The surface that the binder covered on its target, a bacterial deazaflavin-dependent oxidoreductase of the nitroreductase family, ran from a largely hydrophobic helical face into a neighboring patch of strands, loops and helix bearing both nonpolar and charged groups. The binder was a 63-residue miniprotein with three helices. All structures and effects on binding described here were computed, so they are plausible estimates rather than measurements.

Target sequence: MSETNETGETEGTSGSGAASSGKAPPKAVLKLFTRVHVFLHRLSGGKLFNTLGGDEVCFVQMTGARSGRRLTVPLMYVPHGDALLLVASQGGAPKNPAWYHNLKAHPEIAITHRGNTRRYRARLAAAEEKPELWPVCDAHYAPYADYRKRTTRDIPIFVCEPL

Starting binder sequence: EKENIKELIEYMKELDDGEKLIAEDDNSEEKEKEKREMLQKLIKKYSKLLKKNNYKMWKDYIF

A model of the two together, with the target as the first chain:
């Protein structure tokens, strides 16, 4: 199904449902809103912005793979037993998000959910684990199934176990 | 579109001013109230900007 008329630079839409011809905001704008969201959450003492459009968010403090700098990334909150699952989908983009590399390089992280911060160690789910993990992810955020359809990338799932 | 970008730039300036206010080392009741009111104002504007700029594209970008 590669035919998509939504391919780069085309003005047309198709394939993506009713696919409005609405123009997506520039990446810089999306990055700006992400930074503001994290900043305001921090300023509120962790009390606000724990959901986005009704979906639960957690805030993952990680270390840059090359820079060594700390950063915080808002991600979907997906509990699984005592573990948390972090899905490197970025909406089905063709490449893994940059934070994927951060967790690979520096797997000890801190995750805040609704003001509660705990430390975790992230490990990449094995291919054999994913069939059982995807239903858990989809139950918390149904669009993950659509994201898998948007790409041929084998979307990574990190299993984060408490330290 | 140009108006949205201009509005976002203006919001960033307000956010920077609010950050400076919140960082002030004055814990009086009067100053604390001022800090809370500024934070509430920034949050309200952010929520409006989110609604204006298509939530779904942000969710796709960050999730």
């Amino acid at each position: 199904m590669s035919e998509t008329n939504e391919t780069g630079e085309t003005e047309g839409t198709s394939g993506s449902g009713a696919a409005s011809s609405g123009k997506a905001p520039p990446k810089a704008v999306l990055k700006l809103f992400t930074r503001v969201h994290v900043f305001l959450h921090r300023l509120s003492g962790g009390k606000l912005f724990n959901t986005l459009g009704g979906d639960e968010v957690c805030f993952v403090q990680m270390t840059g793979a090359r820079s060594g700098r700390r950063l915080t990334v808002p991600l979907m909150y997906v509990p699984h037993g005592d573990a948390l699952l972090l899905v490197a989908s970025q909406g089905g983009a063709p490449k893994n998000p940059a934070w994927y590399h951060n967790l690979k390089a520096h797997p000890e992280i801190a995750i805040t959910h609704r003001g509660n911060t705990r430390r975790y160690r992230a490990r990449l789910a094995a291919a054999e684990e994913k069939p059982e993990l995807w239903p858990v992810c989809d139950a918390h955020y149904a669009p993950y199934a659509d994201y898998r359809k948007r790409t041929t990338r084998d979307i990574p799932i990190f299993v984060c176990e408490p330290l | 579109e140009k108006e949205n970008i201009k509005e976002l730039i203006e919001y960033m300036k307000e956010l920077d001013d609010g950050e400076k206010l919140i960082a002030e080392d004055d814990n009086s009741e009067e100053k604390e109230k001022e800090k809370r009111e500024m934070l509430q104002k920034l949050i309200k504007k952010y929520s409006k900007l989110l609604k204006k700029n298509n939530y779904k594209m942000w969710k796709d970008y960050i999730f």

## Candidate 1: Y55→I

Binder residue Y55, in the loop before helix 3, had no lasting contact with the target. With isoleucine there, predicted affinity was level with that of the starting sequence, which remained the working design. I55 reached target L52, but that contact apparently added little.

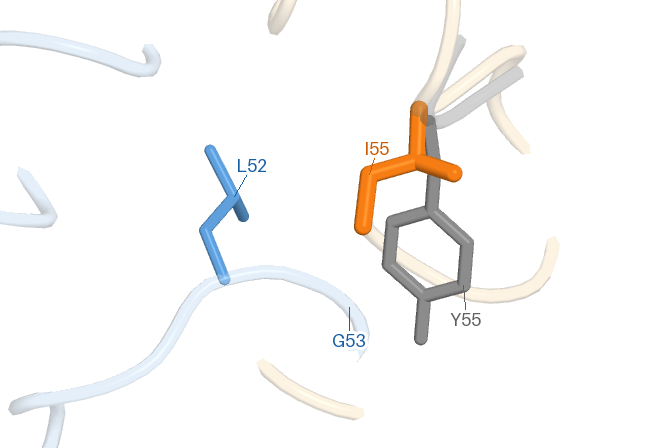
Binder Y55→I beside target L52 and G53, with the old side chain gray, the new one orange and target residues blue. In every panel, a dashed line is a polar contact in that particular model; only those that persist from model to model count as bonds in the text.

## Candidate 2: Y46→I

Y46, on binder helix 2, lay against target F33, V36, H37, L40 and F49 and hydrogen-bonded to H37. Isoleucine was predicted to impair binding and was not kept. The variant could not be placed reliably on the target. A shorter, branched side chain probably could not span this patch, and it had no hydroxyl to offer the histidine.

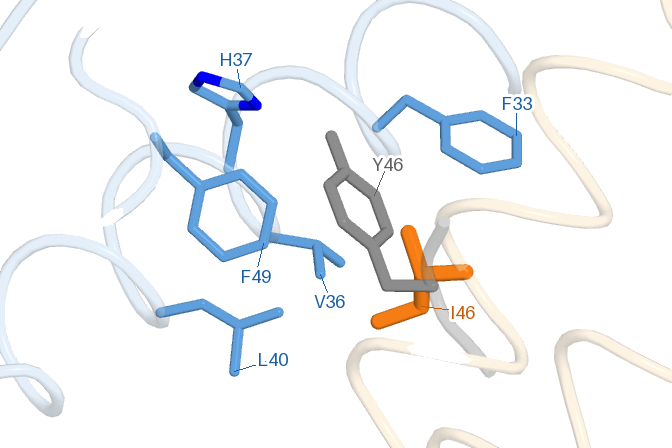
Binder Y46→I, overlaid on the earlier pose, with target F33, V36, H37, L40 and F49.

## Candidate 3: Y46→E

The same binder tyrosine, with its nonpolar contacts and its bond to target H37, was changed to glutamate. Modeling suggested that the binder lost affinity, and Y46 stayed. Again no dependable arrangement emerged. Burying a charge among mostly hydrophobic residues was presumably costly, as was losing the ring.

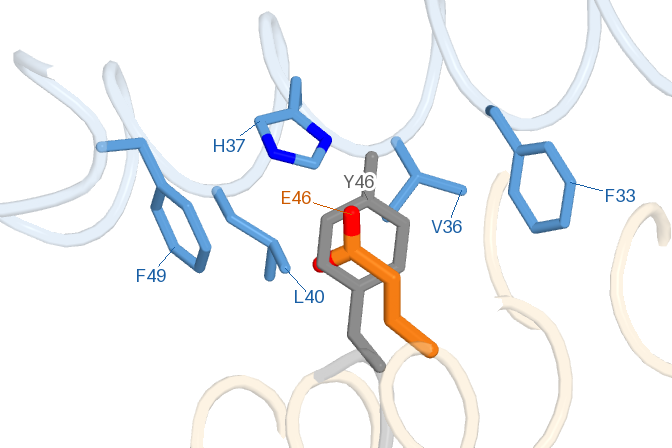
Binder Y46→E with target F33, V36, H37, L40 and F49.

## Candidate 4: W58→F

W58, on binder helix 3, rested on target L30 and F33. Phenylalanine left predicted binding about where it was and was not adopted. F58 kept both contacts and also met target T34 and L52, suggesting that a smaller ring could serve here.

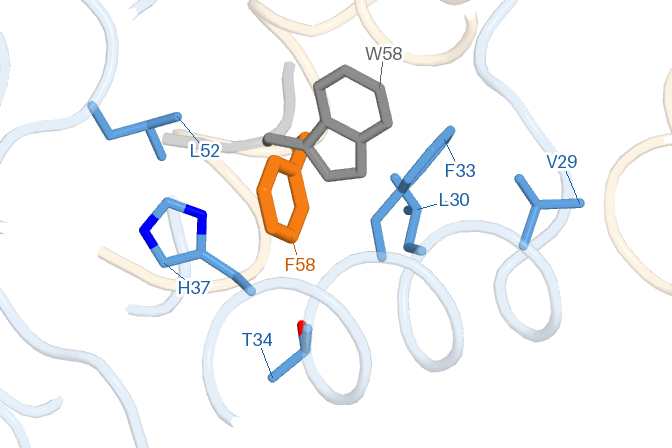
Binder W58→F with target V29, L30, F33, T34, H37 and L52.

## Candidate 5: L8→V

L8, on binder helix 1, touched target V29, L32 and F33. The valine variant was expected to bind about as well as the working design, which kept leucine. V8 no longer reached F33, while binder I22 gained contact with target F39, and binder L42 with target F39 and L40. These changes may have balanced out.

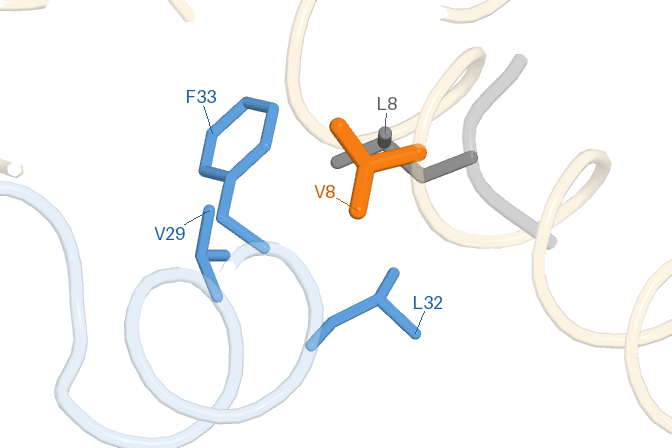
Binder L8→V with target V29, L32 and F33.

## Candidate 6: N53→K

Binder loop residue N53 lay against target F33. After substitution with lysine, the modeled binder held on about as tightly as before, and asparagine was retained. K53 had no consistent partner, although contacts appeared elsewhere, including a salt bridge from binder E19 to target R35. The asparagine's contact seemed dispensable.

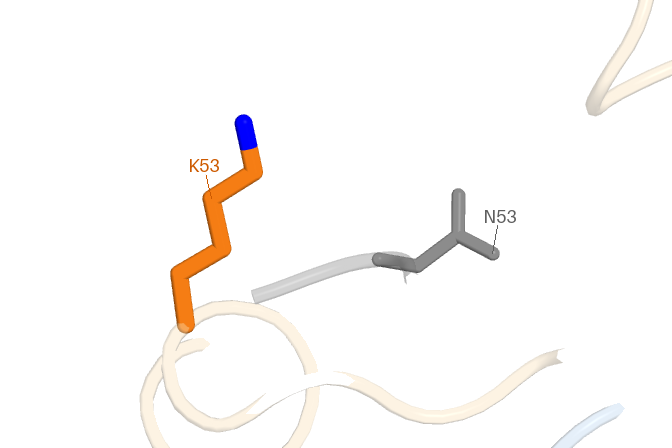
Binder N53→K, with the old binder overlaid on the new pose and no target residue near enough to draw.

## Candidate 7: W58→L

Leucine replaced the binder tryptophan that covered target L30 and F33. Computed affinity was essentially flat, so the working design stood. L58 touched target P25 and F33. Binder Y61 and I62 gained contacts, whereas I43 and F63 lost some. Together with the phenylalanine result, this implied that position 58 accepted hydrophobic side chains of several sizes.

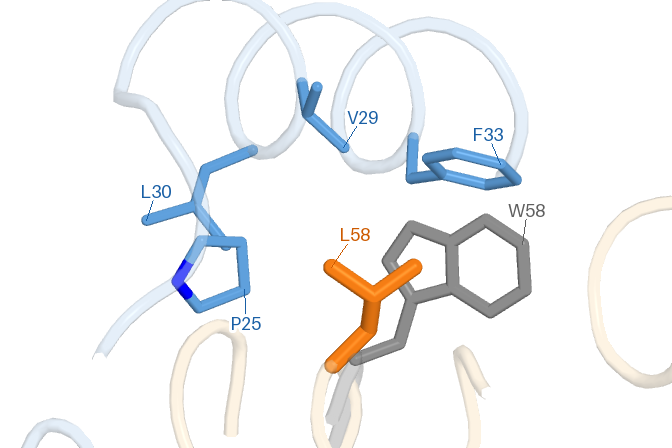
Binder W58→L with target P25, V29, L30 and F33.

## Candidate 8: F63→A

The binder's C-terminal F63 sat among target V57, L75, M76 and Y141, its backbone hydrogen-bonded to S89 and Q90. Alanine made little predicted difference and was not carried forward. A63 touched target M76, Y141 and Y147, with backbone bonds to S89 and Y144. Binder K59 and I62 also reached M76, perhaps compensating for the missing ring.

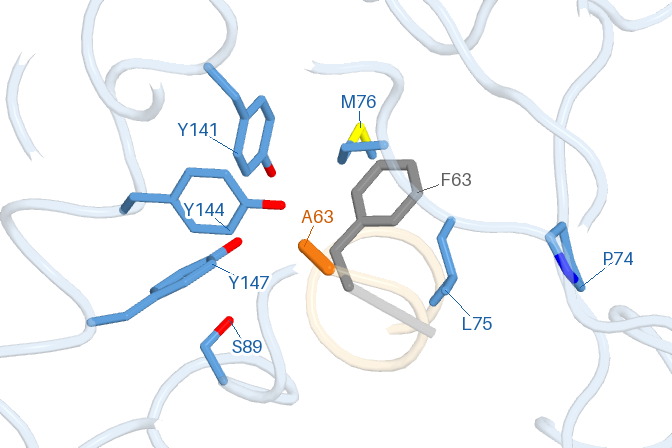
Binder F63→A with target P74, L75, M76, S89, Y141, Y144 and Y147.

## Candidate 9: Y11→I

Y11, on binder helix 1, contacted target V36. Modeling indicated a large gain in affinity with isoleucine, and this candidate became the working design. I11 still touched V36. Binder L50 gained contact with target F49 and binder K59 with target G53, while binder L49 and N53 left target F33. Binder K56 also came near the like charge of target R150. A compact aliphatic side chain may have let the helices settle better, but these mixed changes did not explain the size of the gain.

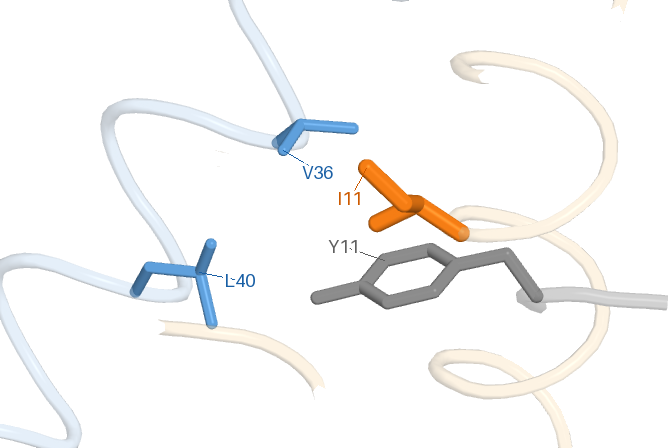
Binder Y11→I with target V36 and L40.

## Candidate 10: L39→G

L39, on binder helix 2, leaned on target L43. Placing glycine there shifted predicted binding sharply for the worse, and leucine stayed. No trustworthy bound structure was obtained. Glycine removes the nonpolar side chain and tends to destabilize helices, and either effect could have been responsible.

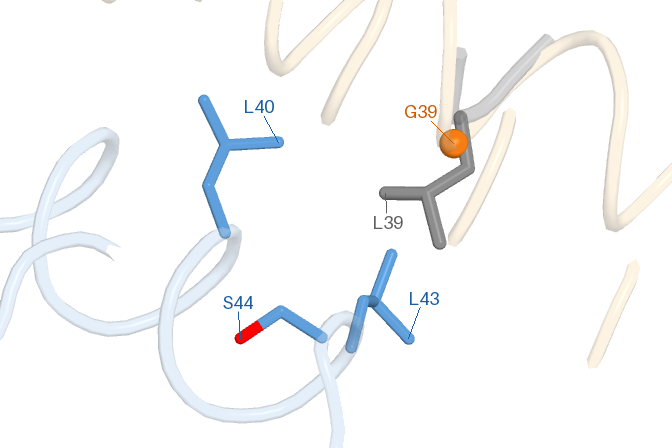
Binder L39→G, overlaid on the earlier pose, with target L40, L43 and S44.

## Candidate 11: F63→M

In the working design, binder F63 still nestled against target V57, L75, M76 and Y141, with a backbone bond to S89. The methionine variant was predicted to bind worse and was set aside. M63 kept these contacts except V57. Binder K59 lost its hold on target G53, though binder W58 gained hydrogen bonds to target L30 and T34. The flexible chain may have fitted less well than the ring without allowing the compensation seen with alanine, which had been tested before Y11→I.

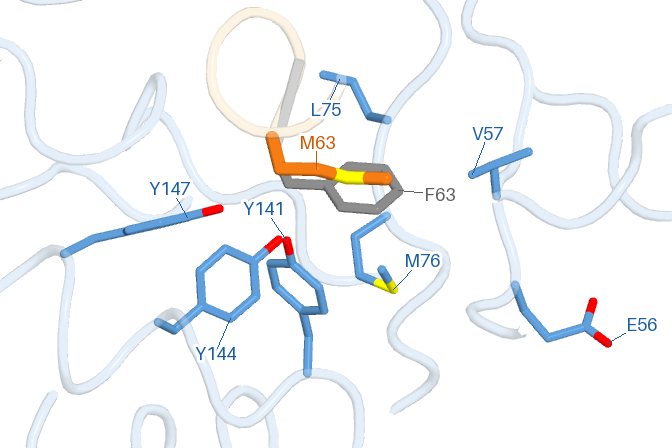
Binder F63→M with target E56, V57, L75, M76, Y141, Y144 and Y147.

## Candidate 12: F63→Y

Tyrosine added a hydroxyl to the same binder ring, which lay against target V57, L75, M76 and Y141. The modeled binder held on far more loosely, so F63 remained. The binder shifted on the target, with Y63 hydrogen-bonding to target H37 and leaving S89 and Y141, while binder Y46 lost its own bond to H37. The new hydroxyl probably competed for that histidine and drew the terminus out of place.

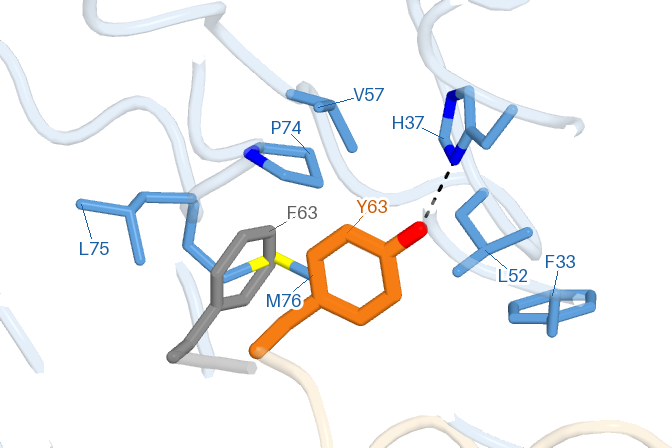
Binder F63→Y with target F33, H37, L52, V57, P74, L75 and M76.

## Candidate 13: M12→G

M12, on binder helix 1, lay across target L32, R35 and V36 in the working design. With glycine, predicted affinity rose greatly, and the substitution was carried forward alongside Y11→I. G12 only grazed those residues. Binder I9 now reached target L32, binder L50 met target L52 and binder K59 lay against target D55, although contacts with target L30 and G53 were lost. Removing bulk may have allowed a better overall fit, outweighing the usual cost of glycine in a helix.

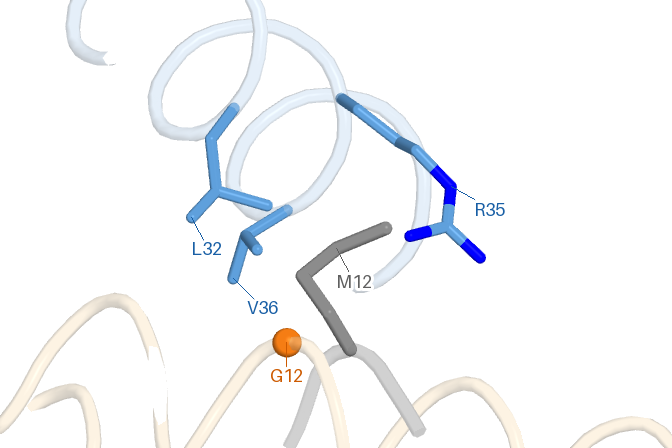
Binder M12→G with target L32, R35 and V36.

## Candidate 14: G18→L

G18, farther along binder helix 1, made no persistent contact with the target. Leucine shifted computed binding favorably and joined the working design. L18 merely brushed target L43, so direct contact explained little. Leucine favors helices much more than glycine does and may have steadied this one.

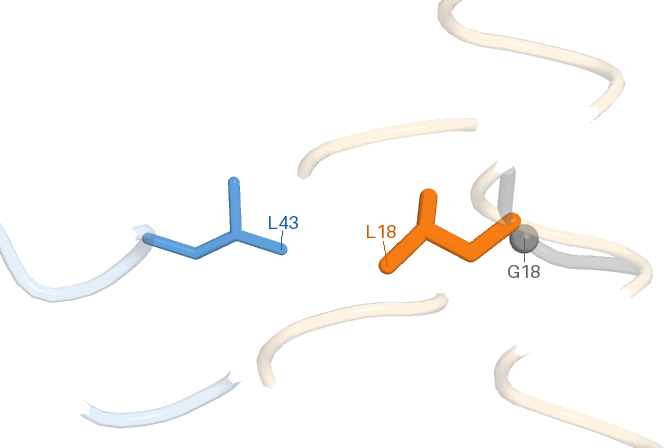
Binder G18→L with target L43.

## Candidate 15: Y46→T

Binder Y46 still spanned target F33, V36, H37, L40 and F49 and hydrogen-bonded to H37. Next to the working design, the threonine variant was predicted to bind far worse, and it was dropped. T46 touched only L40 and F49. Its hydroxyl presumably sat too near the backbone to reach H37, and like isoleucine and glutamate it lacked the ring's broad surface.

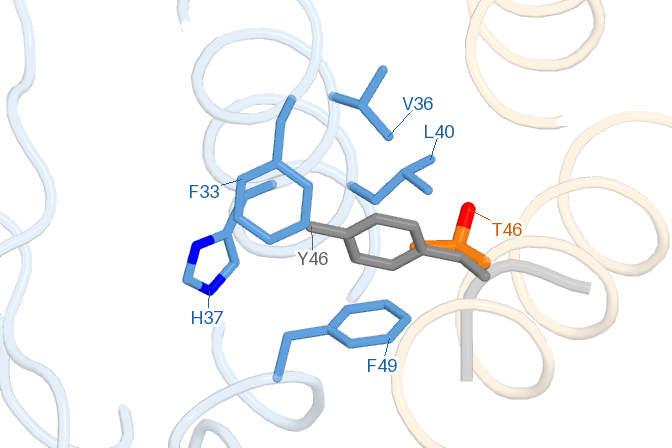
Binder Y46→T with target F33, V36, H37, L40 and F49.

## Candidate 16: I43→V

I43, on binder helix 2, contacted target loop residues L48 and F49. With valine, the binder was expected to hold on about as tightly as the working design, which was left unchanged. V43 preserved both contacts, so isoleucine's extra carbon seemed to matter little.

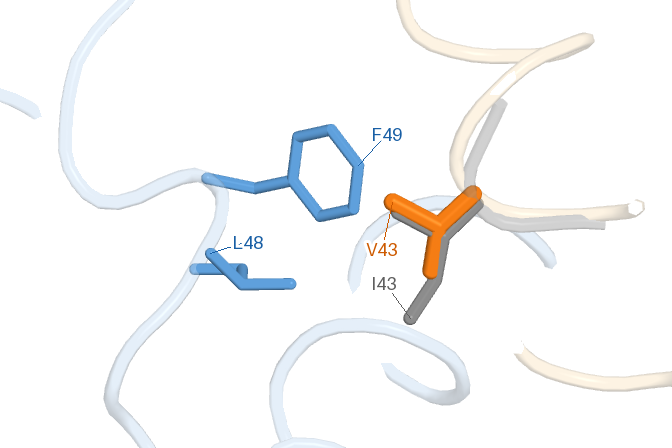
Binder I43→V with target L48 and F49.

## The resulting design and the target's preferences

The best design combined Y11→I/M12→G/G18→L, all on helix 1. It was predicted to bind far better than the starting sequence, and its interface was modeled with confidence.

Final binder sequence: EKENIKELIEIGKELDDLEKLIAEDDNSEEKEKEKREMLQKLIKKYSKLLKKNNYKMWKDYIF

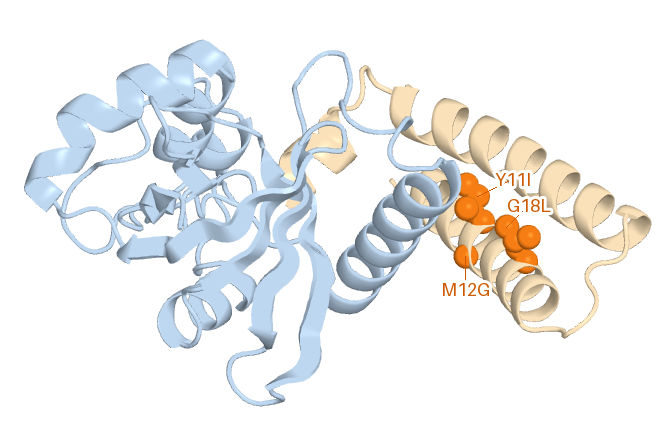
The final complex, with the target pale blue, the binder pale orange and the side chains that differ from the start as orange spheres.

The predictions favored a binder that covered the target's helical face with nonpolar side chains around a tyrosine at position 46. Its ring lay among target F33, V36, L40 and F49 while its hydroxyl reached H37, and every replacement tried fared worse. Leucine at binder position 39, against target L43, was strongly preferred to glycine. On helix 1, the favored combination was a compact hydrophobic residue at 11, minimal bulk at 12 and a helix-forming leucine at 18.

At the other end of the site, binder K59 and D60 formed salt bridges with target D55 and R150, respectively, although no substitution tested them. Phenylalanine suited binder position 63, where alanine had been tolerated in the starting sequence. Positions 8, 43 and 58 accepted smaller hydrophobic residues, and the loop substitutions at 53 and 55 made little difference.

The predictions argued against shortening or charging the binder's side chain at 46, placing glycine at 39, and using methionine or especially tyrosine at 63, where an added hydroxyl appeared to take target H37 away from binder Y46.